The target is a bacterial DUF2958 domain-containing protein.

Target sequence: MSMRTTDPAFDLMPREIREAIPALYAQDGKGDEATVYVKFFLPATSWTWYATEFDPEDGIFFGLVVGHETELGNFALAELQQVSRYSGAILVERDLYFTPKTLAEVRRELAGQR

Starting nanobody, numbered sequentially along the chain: QVQLQESGGGLVQAGGSLRLSCAASGSIISKYDVGWYRQAPGKQRELVAHSLTRGFIYYADSVKGRFTISRDNAKNTVYLQMNSLKPEDTAVYYCNAYGYGSGFLRERYWGQGTQVTVSS

Predicted complex (target, then binder):
């Protein structure tokens, strides 16, 4: 059951994204030309997750994690579902305005925000 | 680059406990995400527990509250403490480390596995 049944931002992995995002390791070797399919963020913070790959059996993403530092790495769907602020009042959301783009494009956008 | 060796498996009665060890050599295990997987005869390998370098720990529903993953960086070792064991926990247990290698290639390393057999 989603955290909020009427707000699609809390459905972190809707069917269309699950069907589009490739399996873990499928974009290996592409470097920054790998496509990012979905963006998650924790409101009122700088924490942002950009996923290039997903393993539905293990619930593991690969992508770019933006927090204290900006690094490529694995992160879990269960991890995102547990992240909160203010005793659960603020939860991780899917950015509903995000459209697929390369890691290179994401990095340029992050650099422009400085 | 990293080599992994599991140990600590064996035969145990239901309700008993075992601690599995995954000793790493050739590199620092704290740089890697580490998972424990198991494979029973005739079944697909499944994730049991995951310890991500950012501190997130995941457990499969079938083992929550009974199994605990932990790290001892001084010994370059990751553990799986298995309590309240059930016959359905019988499997070969593998540790797996995910590394990010030079040249934008990801590296994944598996141990050889250790047998856990839980008798009723």
């Amino acid at each position: 059951m989603s955290m909020r049944t009427t707000d699609p931002a809390f459905d972190l992995m809707p069917r269309e994204i699950r069907e589009a995002i490739p399996a873990l390791y499928a974009q290996d070797g592409k470097g920054d030309e790998a496509t990012v399919y979905v963006k998650f963020f924790l409101p009122a913070t700088s924490w942002t997750w950009y996923a290039t790959e997903f393993d539905p059996e293990d619930g593991i993403f690969f992508g770019l994690v933006v927090g204290h530092e900006t690094e490529l790495g694995n992160f879990a769907l269960a991890e995102l579902q547990q992240v909160s602020r203010y005793s659960g009042a603020i939860l991780v959301e899917r950015d509903l305005y995000f459209t697929p783009k390369t890691l290179a494009e994401v990095r340029r956008e992050l650099a422009g925000q400085r | 680059q990293v080599q992994l060796q599991e140990s600590g498996g064996g035969l145990v009665q239901a309700g008993g406990s075992l601690r599995l060890s995954c000793a790493a050599s050739g590199s620092i295990i704290s740089k890697y995400d580490v998972g424990w997987y198991r494979q029973a005869p005739g079944k697909q390998r499944e994730l049991v527990a995951h310890s991500l370098t950012r501190g997130f720990i995941y457990y499969a529903d079938s083992v929550k509250g009974r199994f605990t993953i932990s790290r001892d960086n001084a010994k370059n070792t990751v553990y799986l403490q298995m309590n309240s064991l059930k016959p359905e926990d019988t499997a070969v247990y593998y540790c797996n480390a995910y590394g990010y290698g030079s040249g934008f290639l990801r590296e994944r390393y598996w141990g050889q596995g250790t047998q856990v057999t839980v008798s009723s």

Every structure and effect described here is a computed prediction, and no binding has been measured.

What happens when the binder takes F56Y in CDR2 together with G101S in CDR3?

Result: Computed binding goes down, so the starting sequence remains the working design. Binder F56 lies against target A76, A78, E79 and Q82, a mostly helical patch, while binder G101 has no lasting contact. The mutant cannot be placed reliably on the target. Either the added ring hydroxyl or the loss of glycine's flexibility could be responsible.

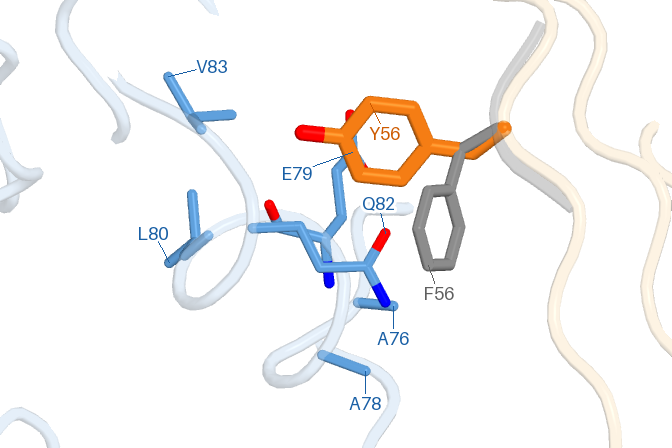
F56Y overlaid on the earlier pose, with the old side chain gray, the new one orange, and target residues including A76, A78, E79 and Q82 blue. These views use one predicted model apiece and draw its polar contacts as dashes; the discussion ignores those that don't recur across predictions.

How does the binder fare with a different ring in that spot, F56H?

Result: This mutation is expected to hurt and is set aside. Histidine is smaller and more polar than phenylalanine, so it may cover the target's A76 and A78 less well. That is an inference, since the new complex is too uncertain to inspect.

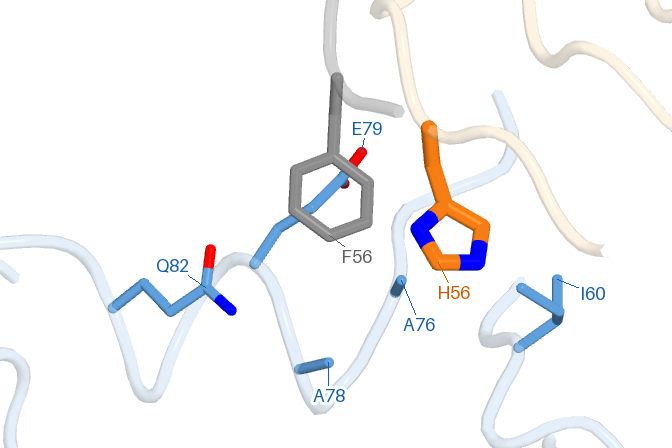
F56H beside target A76, A78, E79 and Q82.

What about F56I, which gives the binder a hydrophobic side chain without a ring?

Result: The design is inferior by the score, and F56 stays. No dependable arrangement of the two proteins emerges. Isoleucine branches close to the backbone and lacks a flat face, which suggests that the patch around target A78 needs the proper shape as well as hydrophobicity.

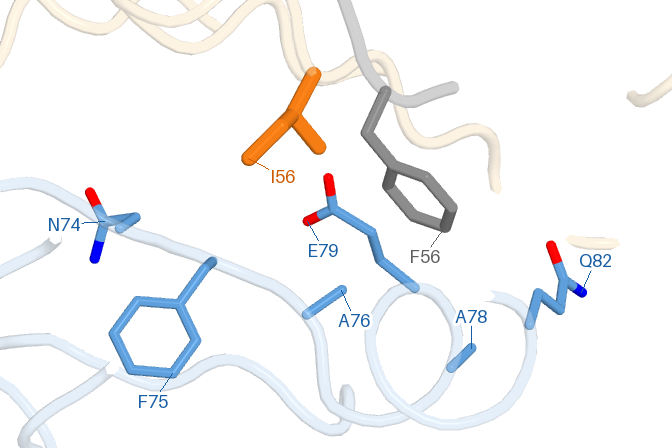
F56I with target F75, A76, A78, E79 and Q82.

Turning to the binder's CDR3, what does R106Y do?

Result: It is predicted to destabilize the complex and is dropped. Binder R106 forms salt bridges with target D28 and E53, makes a backbone hydrogen bond to D28, and rests against Y25, D28 and F62. Tyrosine offers packing surface but no positive charge for the two acids, a plausible reason why the mutant has no well-defined placement.

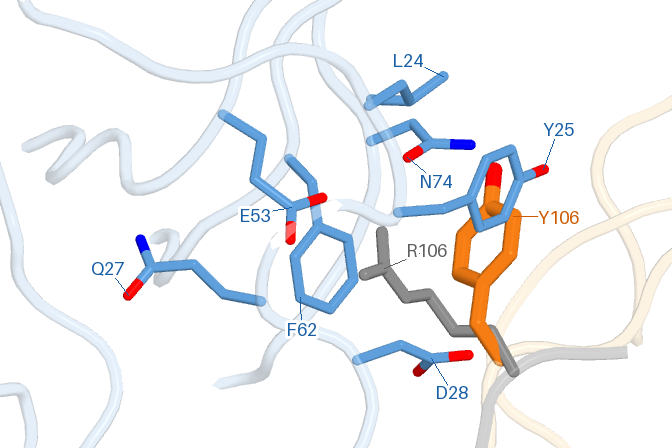
R106Y superimposed on the earlier pose, among target Y25, D28, E53 and F62.

Suppose the binder loses a single hydroxyl in CDR3, through Y98F. Which way does the prediction move?

Result: Computed binding goes up, and Y98F enters the working design. The tyrosine leans on target Y25, whereas the phenylalanine meets target N74 on a strand. The hydroxyl has no hydrogen bond with the target to give up, and removing it may let the ring settle more comfortably.

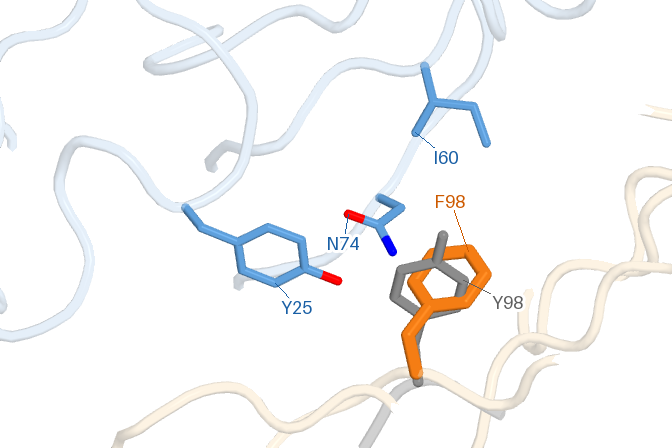
Y98F near target Y25, I60 and N74.

What follows from changing two neighbors in the binder's CDR3, L105F and R106K?

Result: The pair is predicted to be strongly deleterious, and neither mutation is kept. Binder L105 only grazes target D28 and G29, while R106 bridges target D28 and E53. The mutant's position is unresolved. Lysine retains the charge but lacks arginine's broad, flat array of hydrogen bond donors, making it the likelier culprit, although this design cannot separate the two mutations.

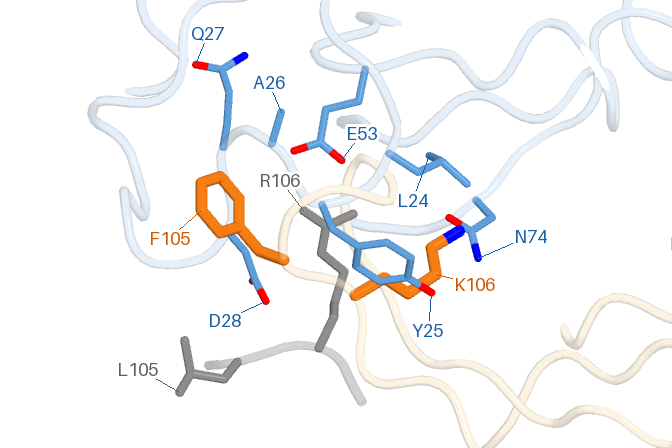
R106K and L105F laid onto the earlier pose, with target Y25, Q27, D28 and E53.

How do L52T and F56Y in the binder's CDR2 fare alongside the reversion F98Y?

Result: Computed binding drops steeply, leaving the working design as it is. Three packing residues change at once: binder L52 on target F75, binder F56 on target A76, A78 and E79, and binder F98 on target N74. Each replacement brings a hydroxyl, which is costly to bury without a partner. With no trustworthy structure for the mutant, the blame cannot be divided.

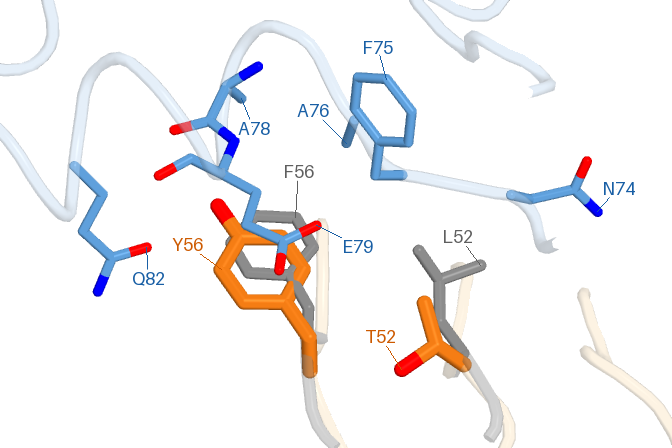
F56Y and L52T on the earlier pose, beside target F75, A76, A78 and E79.

Does it matter if the binder's L52 becomes one carbon smaller, as L52V?

Result: The mutation is expected to hurt badly and is discarded. Leucine reaches the ring of target F75, and with valine the binder finds no convincing position. Both residues are hydrophobic, so the contact appears to depend on leucine's length and branching.

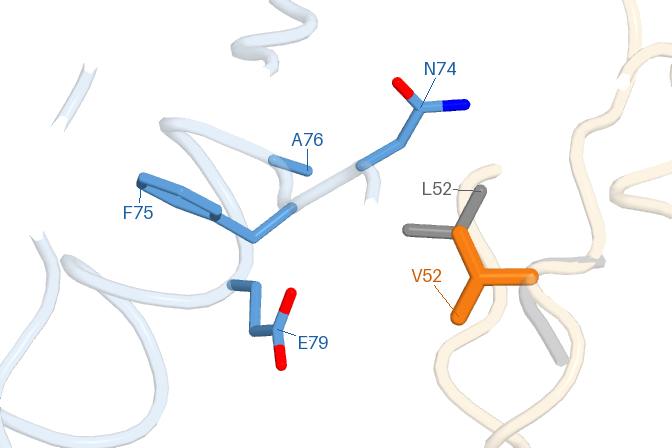
L52V overlaid on the earlier pose, near target N74, F75, A76 and E79.

What happens when R106W puts the largest aromatic side chain into the binder's CDR3?

Result: It is predicted to destabilize the complex severely, and arginine stays. Tryptophan could in principle lie against target Y25 and F62, but it cannot replace the salt bridges to target D28 and E53. The mutant's placement is doubtful, and extra ring surface seems a poor trade for those charge pairs.

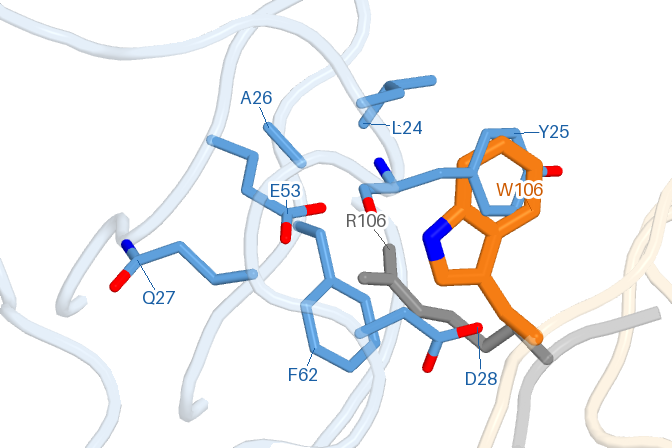
R106W superimposed on the earlier pose, with target Y25, D28, E53 and F62.

What does F56Y do alone, in the binder that carries F98?

Result: It is far inferior by the score, so phenylalanine is retained. The packing against target A76, A78 and E79 gives way to an uncertain complex. Here the added hydroxyl is the only difference, suggesting that this patch poorly accommodates extra length or polarity at the ring's tip.

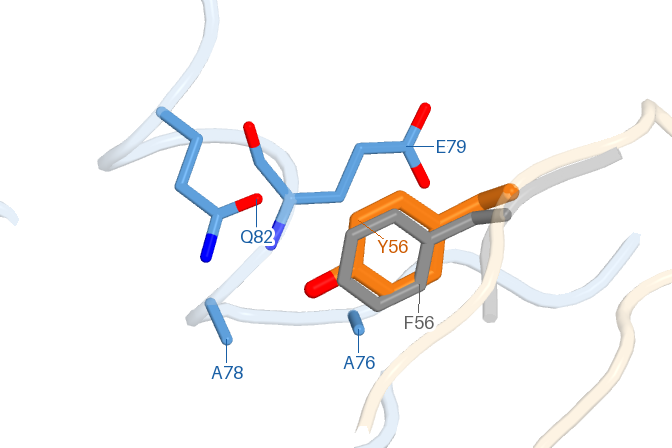
F56Y next to target A76, A78, E79 and Q82.

How does the binder respond to R54N and F56H together in CDR2?

Result: Computed binding goes down sharply, and both mutations are dropped. Binder R54 forms a salt bridge with target E79, hydrogen bonds to the backbone of target N74, and lies along target F75. Asparagine is neutral and probably too short to do all three, while histidine changes the ring that covers target A76, A78 and E79. The mutant has no reliable structure, and since F56H is unfavorable alone, the cost of R54N remains unknown.

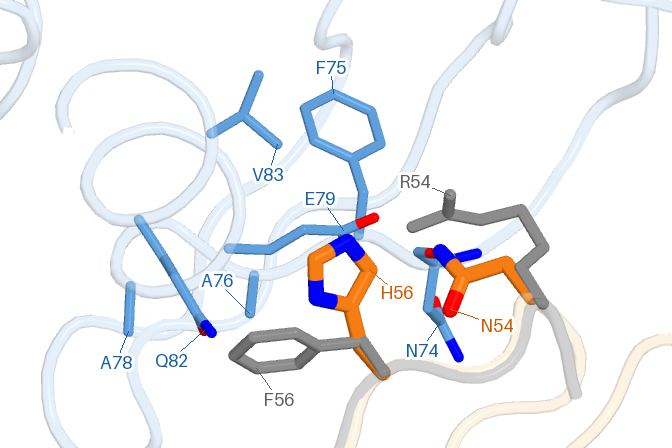
F56H and R54N laid onto the earlier pose, among target N74, F75, A76, A78 and E79.

What comes of three mutations in the binder's CDR3, Y100L, S102E and F104R?

Result: The combination is predicted to be beneficial, and all three join the working design. Binder L100 touches target F62 and L72 just as the tyrosine does, and leucine is a natural match for these two hydrophobic strand residues. Position 102 has no persistent contact before or after, and R104 gives up the phenylalanine's faint touch on target D28. No new contact explains the gain, and no single mutation can take the credit.

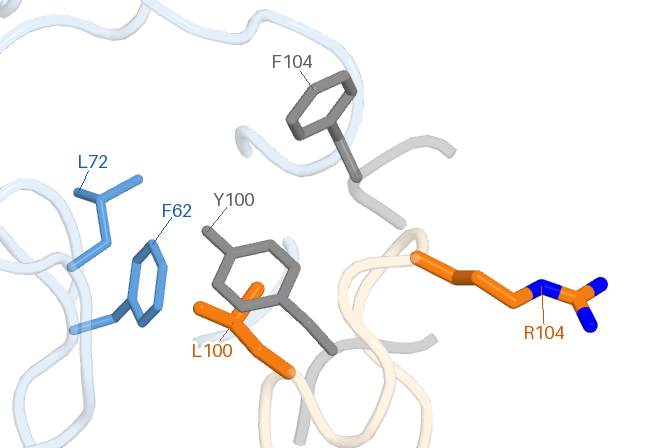
Y100L and F104R, with target F62 and L72.

With that CDR3 in place, what is the effect of R106L in the binder?

Result: The mutation is predicted to be highly deleterious and is not kept. Leucine is short and uncharged, so it cannot pair with target D28 and E53, and the binder no longer settles in a credible position. Hydrophobic contact with target Y25 and F62 is apparently only part of what arginine supplies.

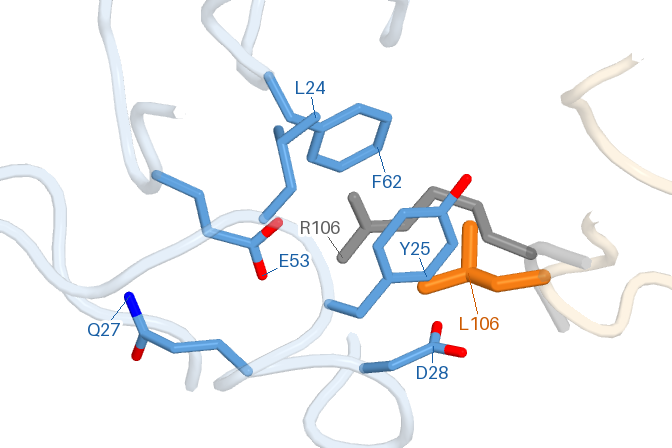
R106L on the earlier pose, near target Y25, D28, E53 and F62.

Suppose two rings enter the binder's CDR2, as L52F and R54Y. What then?

Result: This design is expected to hurt binding greatly, so L52 and R54 remain. Both original residues press against target F75, and R54 also reaches target V65, the N74 backbone and E79. Tyrosine forfeits the salt bridge, and two rigid rings may crowd F75. The predicted complex is too unsure to tell which matters more.

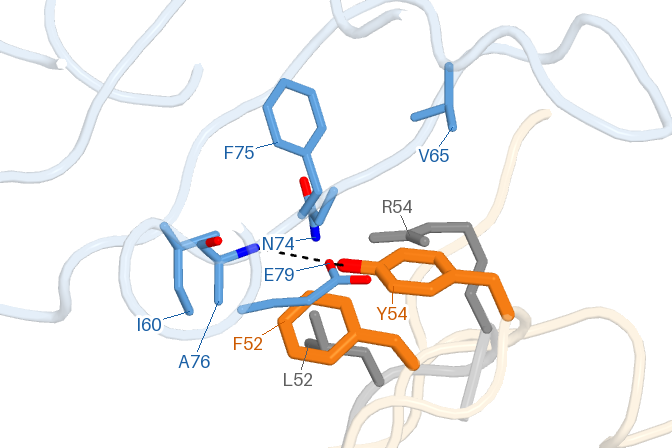
R54Y and L52F beside target V65, N74, F75 and E79.

What does a positive charge do at the binder's position 52, through L52R?

Result: Computed binding falls a long way, and leucine is retained. Although target E79 is nearby, no believable complex forms. Arginine replaces a compact nonpolar partner for target F75 with a long charged one, close to the binder's own R54. Together with the valine result, this suggests that both size and nonpolar character count here.

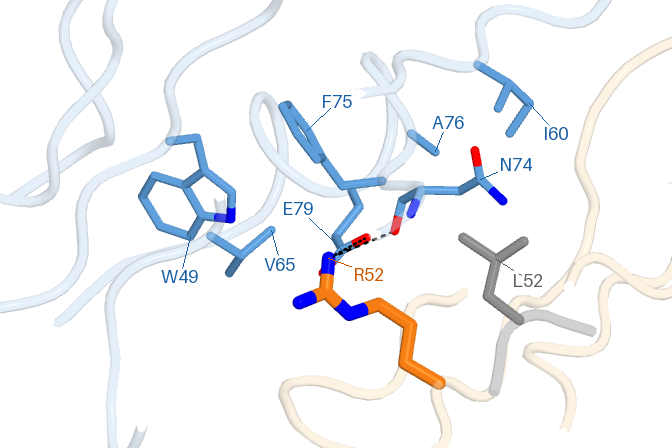
L52R among target I60, V65, N74, F75 and E79.

How do two lysines in the binder's CDR3, F98K and L105K, change the prediction?

Result: They are predicted to stabilize the complex, and the working design takes both. Position 98 shifts from target N74 to target L24 and Y25, where lysine's hydrocarbon stem can provide packing. Position 105 goes from resting on target D28 to merely brushing it. Added positive charge may suit this acidic surface, but neither lysine forms a salt bridge, and their contributions cannot be separated.

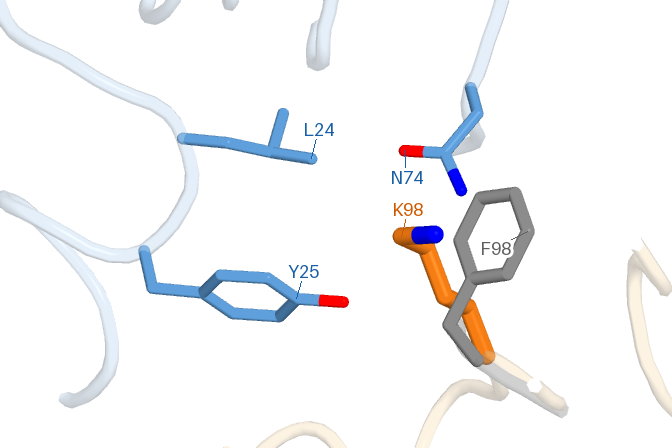
F98K with target L24, Y25 and N74.

What if the binder now combines F56Y with the reversion R104F?

Result: The design is inferior by the score, so F56 and R104 stay. Binder Y56 keeps contact with target A76 and E79 and hydrogen bonds to the E79 backbone, but loses A78 and Q82. Position 104 trades packing against target G31 for a hydrogen bond between its backbone and that of target G29. The new hydrogen bonds do not appear to repay the lost packing, which fits the earlier results for F56Y, though R104F may contribute.

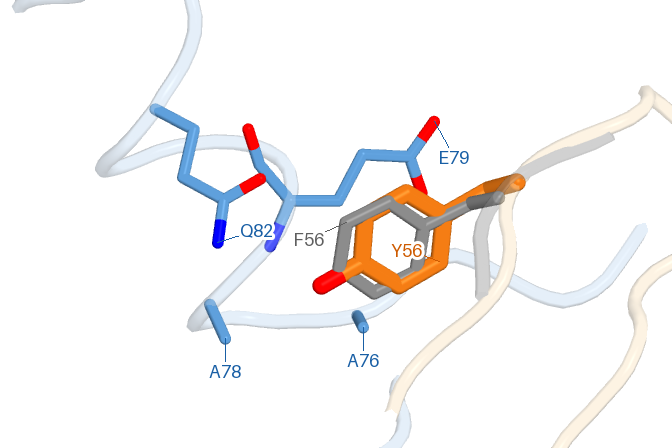
F56Y alongside target A76, A78, E79 and Q82.

Which way does the binder go with K105F alone?

Result: This mutation is expected to help and is carried forward. Where lysine only skims target D28, phenylalanine lies against both D28 and G29, and the neighboring binder R104 gains contact with G29 too. Glycine leaves the target's backbone exposed, which may suit a flat ring. The result also supports the suspicion that R106K causes the loss in the earlier pairing with L105F, although the surrounding loop now differs.

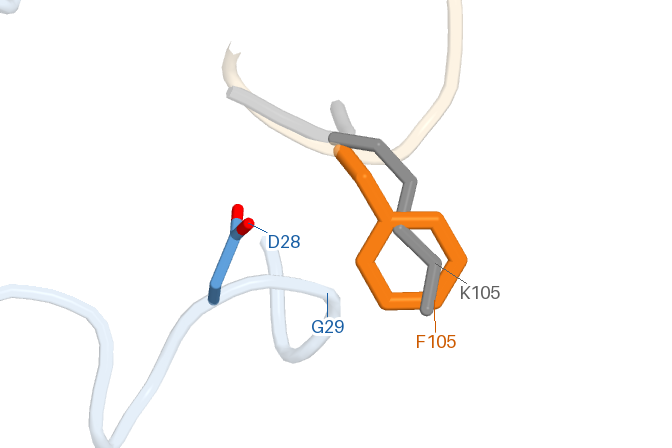
K105F next to target D28 and G29.

What happens with H50N in the binder's CDR2 and R106E in its CDR3?

Result: Computed binding goes down drastically, and neither mutation is adopted. Binder H50 sits against target I60, which asparagine hardly reaches. E106 holds none of arginine's contacts, and binder R104 and F105 both lose their packing against target G29. A negative charge is probably repelled by target D28 and E53, displacing this part of the loop, though H50N may share the blame.

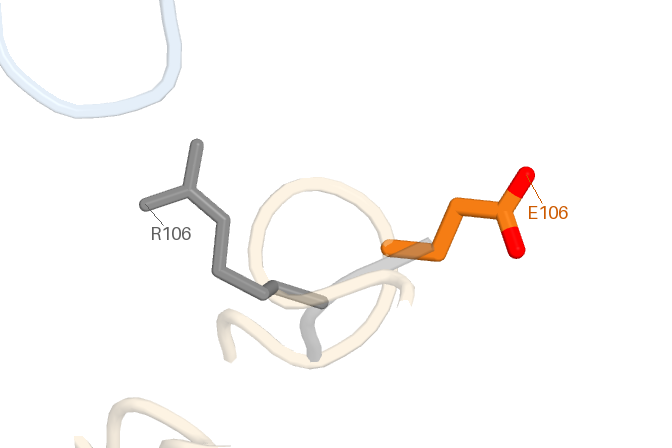
R106E with the old binder laid onto the new pose, where no target residue is close enough to be drawn.

The best design overall is the one reached with K105F, and it is far superior to the start by the score. Relative to the starting binder it carries Y98K, Y100L, S102E, F104R and L105F, and its interface is predicted with confidence.

Final sequence: QVQLQESGGGLVQAGGSLRLSCAASGSIISKYDVGWYRQAPGKQRELVAHSLTRGFIYYADSVKGRFTISRDNAKNTVYLQMNSLKPEDTAVYYCNAKGLGEGRFRERYWGQGTQVTVSS

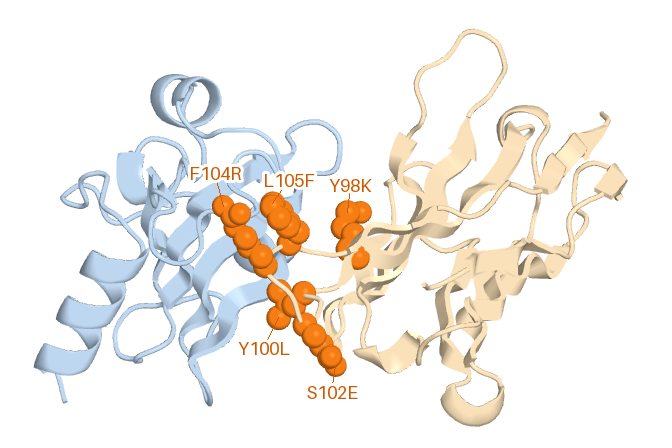
The whole final complex, with the target pale blue, the binder pale orange, and the side chains that differ from the start as orange spheres.

So what does this target want from a binder? The predictions favor arginine at binder position 106, bridging target D28 and E53 while lying against Y25 and F62. In CDR2 they favor leucine at 52 against target F75 and phenylalanine at 56 across target A76, A78, E79 and Q82. The favored designs also keep binder R54 paired with target E79 and binder H50 against target I60, though neither is changed in isolation. Supporting contacts, never varied, include binder D33 with target N74, and the binder's framework residues Y37 and L47 with target D58.

The room for predicted improvement lies in the rest of CDR3. Phenylalanine at 105 is preferred to lysine against target D28 and G29. Lysine at 98 on target L24 and Y25, leucine at 100 on target F62, and arginine at 104 on target G29 all belong to favorable combinations, without individual proof. The predictions argue against aromatic, aliphatic or acidic replacements at 106, and probably lysine as well. They also disfavor a shorter or positively charged side chain at 52, and tyrosine, histidine or isoleucine at 56.